Scientist: The target is a putative thioesterase domain-containing protein from Marispirochaeta, with this sequence: MNISELQDFVETSIPLIKEAGFVIRELNDQEVVVTGEKRLNHNHHNTVFGGSISTILILSSWLMVRRLLEDTFPEASIVIERQCTDFLVPVDGDFTARCARPLPWQVESLKYGLDKLKRGRIDLGAALYQDGSDHMAASFSGTFYCRLRL

The starting design is a 78-residue minibinder: SIKEHVRGFAEKLKKKGMSGKDAFFAMYKLAKNMDPDFTFEDLRDIVIDLAKDSKSSEALKEFLEEVLGALDAYLRSR

Co-folded model of the target and the binder:
Amino acid sequence: MNISELQDFVETSIPLIKEAGFVIRELNDQEVVVTGEKRLNHNHHNTVFGGSISTILILSSWLMVRRLLEDTFPEASIVIERQCTDFLVPVDGDFTARCARPLPWQVESLKYGLDKLKRGRIDLGAALYQDGSDHMAASFSGTFYCRLRL
Amino acid sequence: SIKEHVRGFAEKLKKKGMSGKDAFFAMYKLAKNMDPDFTFEDLRDIVIDLAKDSKSSEALKEFLEEVLGALDAYLRSR
């Protein structure tokens, strides 16, 4: 599934993503990059709403897990079980979430669990930046629970 | 059993050339998904058992000794 097809799928499957205006910019073996606009996601202080920050970080991490499994376990369900977002600096502009590929041992443990136990868990980290800044504005960690339906 | 799943996974990790440190984290995560109360100390006991087990090949035993060494170092450092 290319980026355009995945964007359409995500917006259809998760209507909130369309309303928030989150856009998938990169989806490869090393990184997932998703952007968002302050205009669609501001709070009453005219900075970016913390809920939008958590949402784009969850989405970016979910897309990474989906990428890891799409060839070997395309039918696996992927749901977030737990997450923590640290809000480090207020975001006063458009923003970008980045999720890097997890460590090889994490991928092997997830795939082995899916293969042998029909279930597995993986912890991912992700980061949010205000566009034009190299300072992390929010830090994310989350646990995804993956299952084979059968 | 957790022990037999850990044995099978250890064979796969050995074949992939995974370091002892990465391997014990991977094994721990797998076992934790089977038993939420599972500990690194439980893993150590399993690795010791597998390293002495007559069913384990000599190559697997050598890998498990590397895993045990890394795990022991980790437990001392935290």
């Amino acid at each position: 599934m290319n980026i355009s097809e995945l964007q359409d799928f995500v917006e259809t499957s998760i209507p909130l993503i369309k309303e928030a205006g989150f856009v998938i910019r990169e989806l490869n073996d090393q990184e997932v990059v998703v952007t968002g606009e302050k205009r669609l996601n501001h709070n009453h202080h005219n900075t970016v709403f913390g809920g939008s920050i958590s949402t784009i970080l969850i989405l970016s991490s979910w897309l990474m897990v989906r990428r890891l499994l799409e060839d070997t376990f395309p039918e696996a369900s992927i749901v977030i079980e737990r997450q923590c977002t640290d809000f480090l600096v207020p975001v006063d502009g458009d923003f970008t979430a980045r999720c890097a590929r997890p460590l090889p041992w994490q991928v092997e443990s997830l795939k082995y669990g899916l293969d042998k136990l029909k279930r597995g868990r993986i912890d991912l980290g992700a980061a949010l930046y205000q566009d034009g800044s190299d300072h992390m504005a929010a830090s994310f960690s989350g646990t995804f629970y993956c299952r084979l339906r059968l | 059993s957790i022990k037999e799943h850990v044995r099978g996974f250890a064979e796969k990790l050995k074949k992939k050339g995974m370091s002892g440190k990465d391997a014990f984290f991977a094994m721990y995560k797998l076992a934790k998904n089977m038993d939420p109360d599972f500990t690194f100390e439980d893993l150590r006991d399993i690795v010791i058992d597998l390293a002495k087990d007559s069913k384990s090949s000599e190559a697997l035993k050598e890998f498990l000794e590397e895993v045990l060494g890394a795990l022991d170092a980790y437990l001392r450092s935290r």

Colleague: All structures and binding effects discussed here are inferred by computation, not observed in experiments.

Scientist: Say we engineer A26G into the binder. Gain, loss, or no real change in predicted binding?

Colleague: A large predicted loss. A26, in the binder's second helix, rests against the target's W105 while its backbone hydrogen-bonds to the target's S109. Glycine keeps the hydrogen bond but loses the tryptophan contact, and the binder's M18 reaching the target's P104 doesn't compensate. The methyl group probably fills a small space, and glycine may also loosen the helix. The starting design remains the incumbent, our best so far.

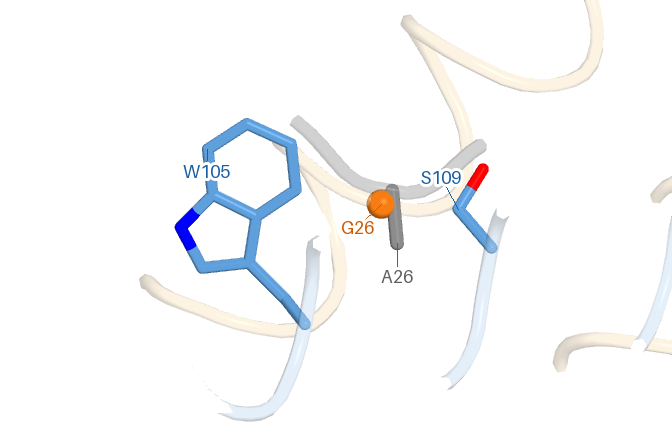
A26G beside W105 and S109, with the old side chain in gray, the new one in orange and target residues in blue. Dashes in these pictures mark polar contacts in a single prediction; the discussion ignores those that don't recur across predictions.

Scientist: Gain, loss or no change from F9W?

Colleague: A heavy loss is predicted, and the complex has no reliable modelled arrangement. F9, in the first helix, lies against the target's E108, S109 and Y112, with a backbone hydrogen bond to Y112. Tryptophan's larger ring system may be too much for that space.

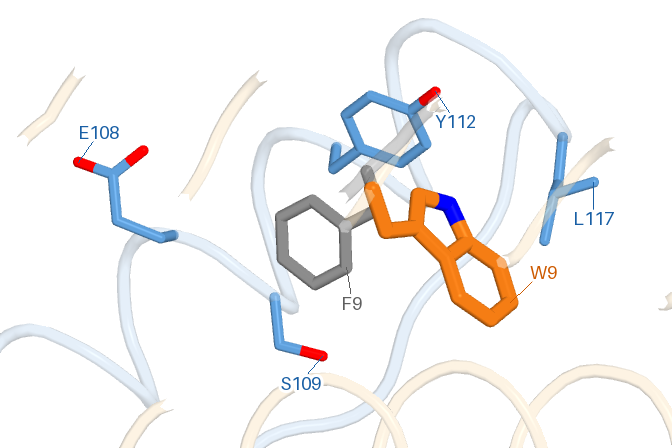
F9W overlaid on the earlier design's pose, with target residues E108, S109, Y112 and L117.

Scientist: Estimate whether K12L+L13I+F25T improves, impairs, or maintains binding.

Colleague: It likely impairs it severely, with no trustworthy placement of the binder. In the incumbent's first helix, K12 leans on the target's Y112 and L13 grazes its E108, while F25 in the second helix covers its W105. Threonine offers a tryptophan much less surface than phenylalanine does, but the blame can't be assigned to one substitution.

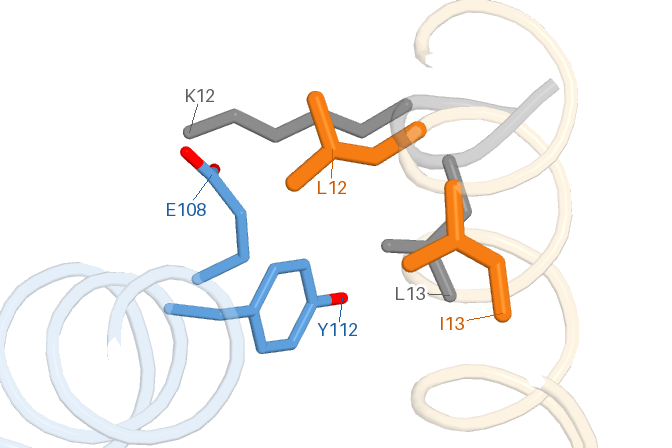
K12L and L13I with target residues E108 and Y112.

Scientist: Comment on whether A26V favours or disfavours binding to the target.

Colleague: It is predicted to disfavour binding strongly, and the binder's position becomes uncertain. Valine puts a branched side chain where alanine sits close to the target's W105 and S109. Since glycine also fares badly, I infer a snug space that suits a methyl group and little more.

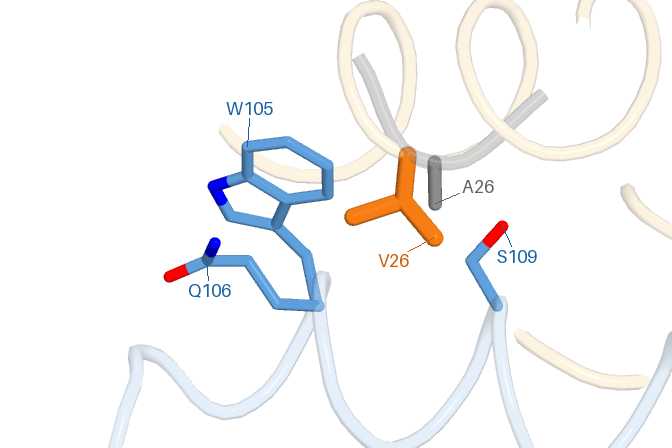
A26V overlaid on the earlier design's pose, with target residues W105, Q106 and S109.

Scientist: Suppose we introduce K14V+K21R+K29Q. Gain, loss, or no real change?

Colleague: A large computed loss, without a dependable structure for the complex. The binder's K14 and K21 have no persistent contact with the target. Its K29, in the second helix, touches the target's W105, S109 and R121 and forms a salt bridge with D123. Glutamine can't keep that charge pairing, but the other substitutions could matter too, for instance because valine suits a helix less well than lysine.

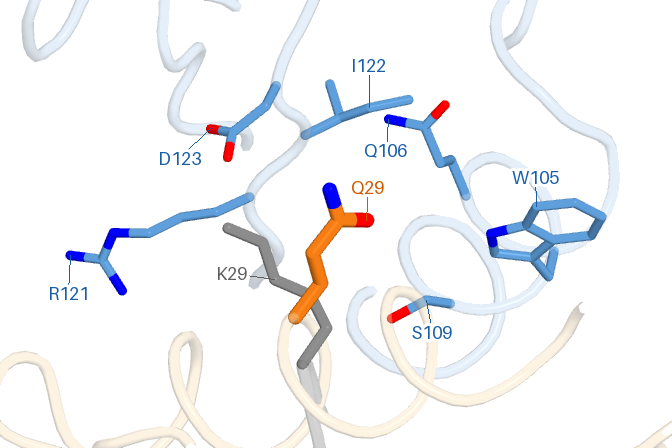
K29Q with target residues W105, Q106, S109, R121, I122 and D123.

Scientist: Gain, loss or no change from F9M+K12I+D22M?

Colleague: A large loss in predicted binding. M9 and I12 both touch the target's Y112, but position 9 gives up its backbone hydrogen bond and its contacts with the target's E108 and S109. In the second helix, M22 keeps the aspartate's contact with the target's W105 and adds P104. Elsewhere, the binder's H5 gains hydrogen bonds and packing with Y112, while its M18 leaves E108. These mixed changes don't explain so steep a drop.

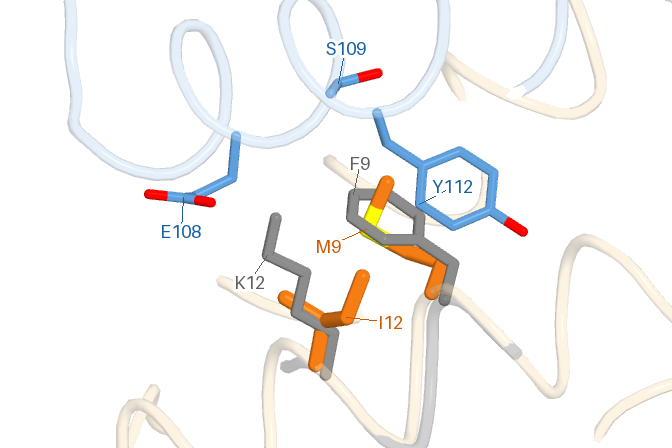
F9M and K12I with target residues E108, S109 and Y112.

Scientist: Estimate whether K12L+M18A+F25N improves, impairs, or maintains binding.

Colleague: It likely impairs it greatly, leaving no credible binding mode. M18, in the loop between the binder's first two helices, touches the target's W105 and E108. Shortening it while making F25 small and polar plausibly strips hydrophobic cover from W105. K12 also changes beside the target's Y112, so the effects can't be separated.

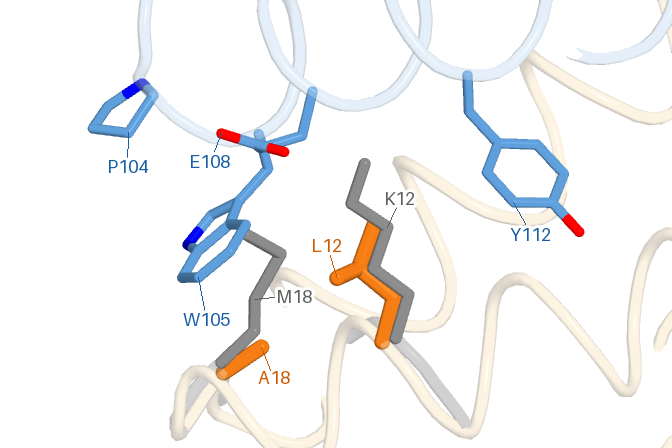
K12L and M18A with target residues P104, W105, E108 and Y112.

Scientist: Does F9L+K29R+N33G favour or disfavour binding?

Colleague: The prediction is that it strongly disfavours binding. L9 keeps both packing and the backbone hydrogen bond with the target's Y112, but not the contacts with E108 and S109. R29 holds the salt bridge to the target's D123 yet lets go of W105, S109 and R121. G33 only brushes R121, where asparagine made fuller contact. The binder's H5 gains a backbone hydrogen bond to Y112 and its M18 reaches the target's P104, but perhaps too much is lost along the second helix.

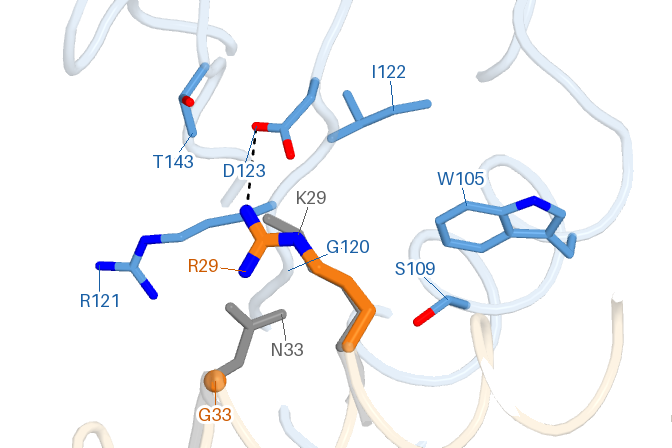
K29R and N33G with target residues W105, S109, G120, R121, I122, D123 and T143.

Scientist: Say we put D22Y into the binder. Gain, loss, or no real change?

Colleague: A large predicted loss, with no convincing placement on the target. D22 lies against the target's W105. An aromatic ring might seem a natural partner for tryptophan, but tyrosine may crowd a spot already surrounded by the binder's M18, F25 and A26. Losing the negative charge could also matter.

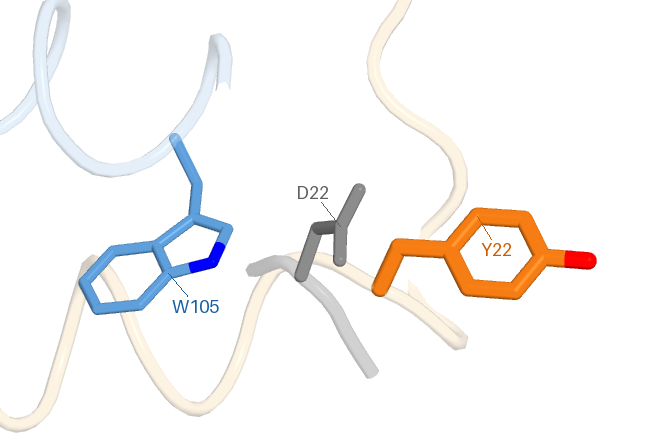
D22Y overlaid on the earlier design's pose, with target residue W105.

Scientist: Gain, loss or no change from F9L alone?

Colleague: A predicted gain, and this candidate becomes the incumbent. Leucine still packs against the target's Y112, though it drops phenylalanine's backbone hydrogen bond and its contacts with E108 and S109. The binder's H5 now hydrogen-bonds to Y112 through its backbone, and its M18 trades E108 for the target's P104. A smaller hydrophobic side chain may let the first helix settle more comfortably. This also suggests that the trouble with F9L+K29R+N33G comes from the other substitutions, or from the combination.

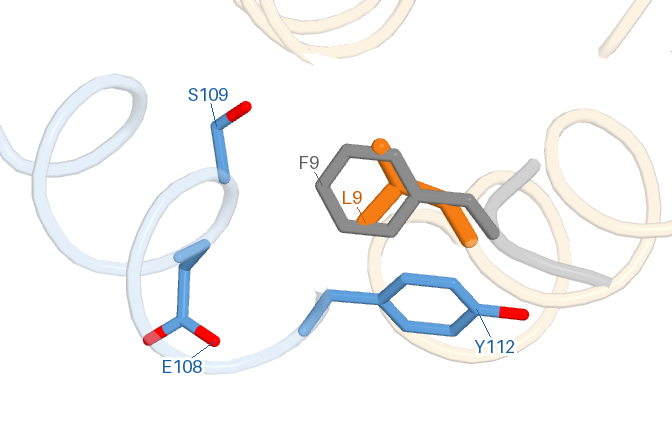
F9L with target residues E108, S109 and Y112.

Scientist: Estimate whether L9A+K16Q+L30W improves, impairs, or maintains binding.

Colleague: It likely impairs it badly, and the complex can't be modelled with confidence. Alanine shortens the side chain against the target's Y112, and glutamine removes the charge by which K16, in the first helix, pairs with the target's E108. L30, in the second helix, also touches Y112 and makes a backbone hydrogen bond to the target's S109, so tryptophan may overfill that spot. Any of these could contribute.

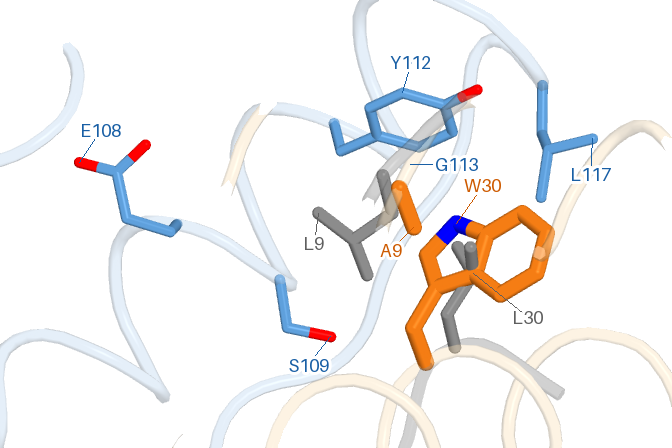
L30W and L9A overlaid on the earlier design's pose, with target residues E108, S109, Y112, G113 and L117.

Scientist: Comment on whether H5E+K16E+K29R favours or disfavours binding.

Colleague: It disfavours predicted binding, though less drastically. In the first helix, E5 keeps histidine's contacts with the target's Y112 and L117 and adds a hydrogen bond to Y112. R29 preserves the contacts with the target's R121 and D123. E16, however, replaces a salt bridge with a negative charge near the target's E108, a plausible but unisolated cause. The binder's K12 leaves Y112 to pair with E108, its M18 regains E108, and its L9 recovers the backbone bond to Y112, while L30 loses its bond to the target's S109.

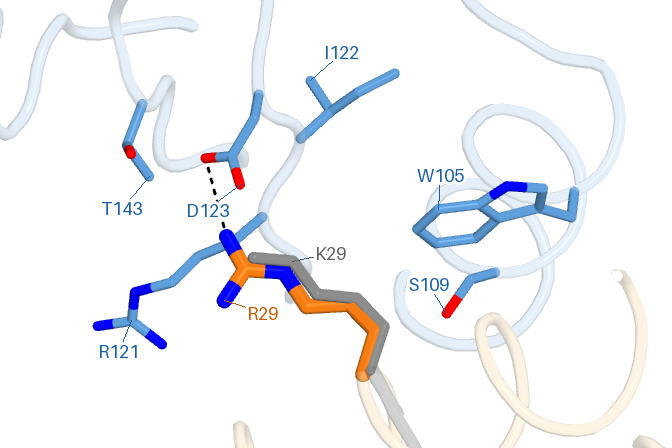
K29R with target residues W105, S109, R121, I122, D123 and T143.

Scientist: Suppose we make D72E. Gain, loss, or no real change?

Colleague: No real change is predicted, so the incumbent stays. Position 72 is in the binder's fourth helix, and neither side chain makes lasting contact with the target. The substitution keeps the charge and adds only a methylene group.

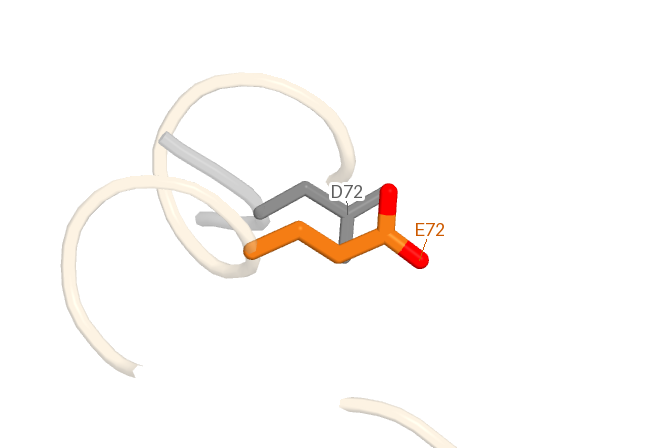
D72E, with no target residue close enough to be drawn.

Scientist: Gain, loss or no change from K12G+A26L+L30S?

Colleague: A large computed loss, with no reliable arrangement of the two proteins. G12 and S30 remove side-chain surface that meets the target's Y112, while L26 adds bulk beside its W105 and S109. That fits the idea of limited room at position 26, although this candidate can't establish it.

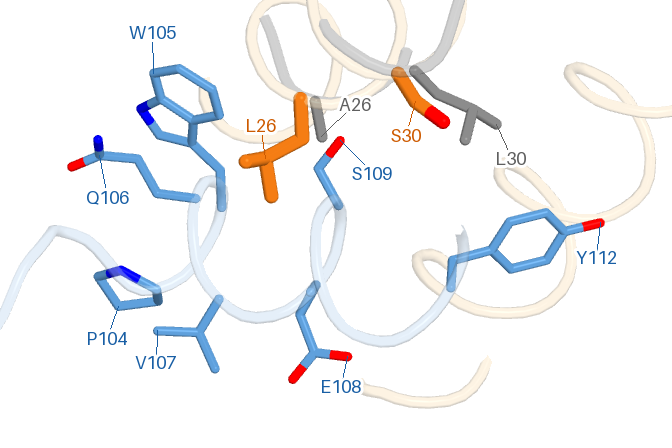
A26L and L30S overlaid on the earlier design's pose, with target residues P104, W105, Q106, V107, E108, S109 and Y112.

Scientist: Estimate whether H5N+K29Q+N33D improves, impairs, or maintains binding.

Colleague: It likely improves it, and this becomes the incumbent, with L9 carried along. N5 keeps the backbone hydrogen bond to the target's Y112 but no longer touches L117. Q29 gives up the target's R121 and the D123 salt bridge, and rests on its S109. D33 replaces asparagine's packing on R121 with a hydrogen bond to that residue's backbone, which may anchor the second helix to the target's strand. No single substitution can take the credit, but the D123 salt bridge appears dispensable here, and K29Q alone may not explain the result for K14V+K21R+K29Q.

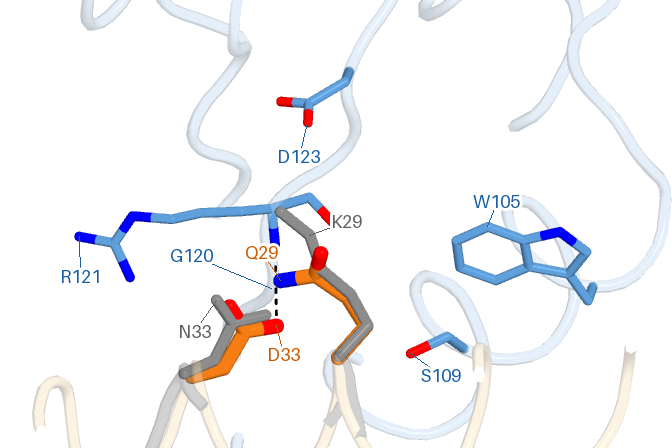
K29Q and N33D with target residues W105, S109, G120, R121 and D123.

Scientist: Does L9F+F25A+D33G favour or disfavour binding?

Colleague: It is expected to disfavour binding sharply, and the binder has no well-defined position. Phenylalanine returns beside the target's Y112, where leucine did better earlier. A25 removes the ring against the target's W105, and G33 removes the side chain that bonds to its R121 backbone. The costs may add up, but their shares are unknown.

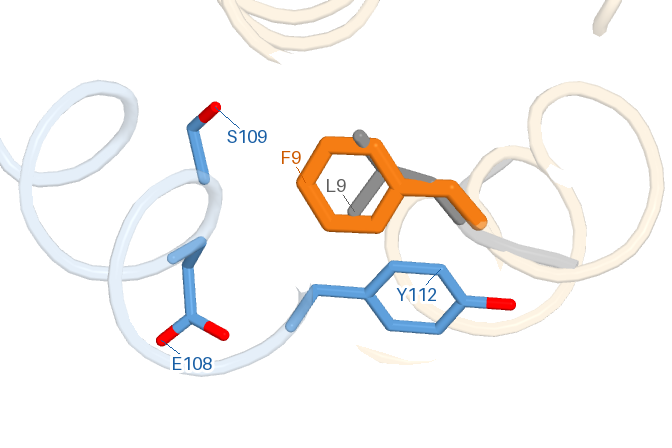
L9F with target residues E108, S109 and Y112.

Scientist: Say we engineer K12T into the binder. Gain, loss, or no real change?

Colleague: No real change in predicted binding, and the incumbent is kept. In this design K12 forms a salt bridge with the target's E108. Threonine only skims E108 and Y112, while the binder's N5 gains packing against Y112. The bridge seems expendable, perhaps because the binder's K16 also pairs with E108.

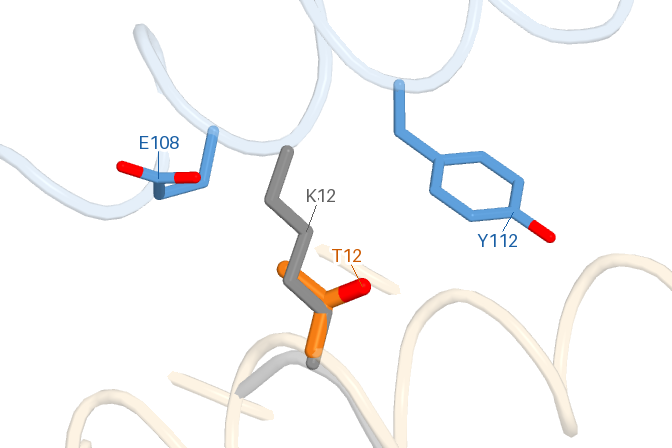
K12T with target residues E108 and Y112.

Scientist: Which design comes out best overall?

Colleague: The one carrying H5N+F9L+K29Q+N33D. It is predicted to bind better than the start, with a confidently modelled interface. Its sequence is: SIKENVRGLAEKLKKKGMSGKDAFFAMYQLAKDMDPDFTFEDLRDIVIDLAKDSKSSEALKEFLEEVLGALDAYLRSR

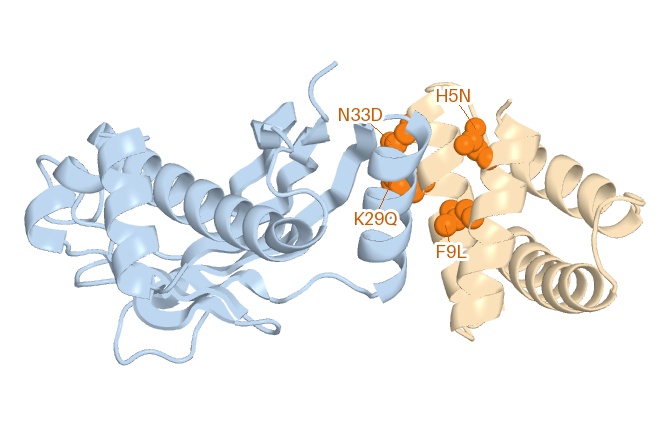
The final complex, with the target in pale blue, the binder in pale orange and side chains that differ from the start as orange spheres.

Scientist: So what does this target want from a binder?

Colleague: The predictions favour close, well-sized packing around the target's W105 and Y112. The binder surrounds W105 with M18, D22, F25 and A26. Position 26 prefers alanine to glycine or valine, and position 22 prefers aspartate to tyrosine. Keeping hydrophobic bulk at 18 and 25 looks prudent, though they change only in combinations. Against Y112, binder position 9 favours leucine over phenylalanine and especially tryptophan, with L30 alongside and M34 on the target's L117.

Polar contacts complete the modelled interface. The binder's backbone bonds to Y112 at positions 5 and 9, and to the target's S109 at 26 and 30. N5, Q29 and D33 are favoured as a set, with D33 reaching the target's R121 backbone. Lysine at binder position 16 suits the target's E108, whereas position 12 tolerates threonine. The predictions argue against crowding positions 9, 22 and 26, thinning the cover on W105, or placing a negative charge beside E108.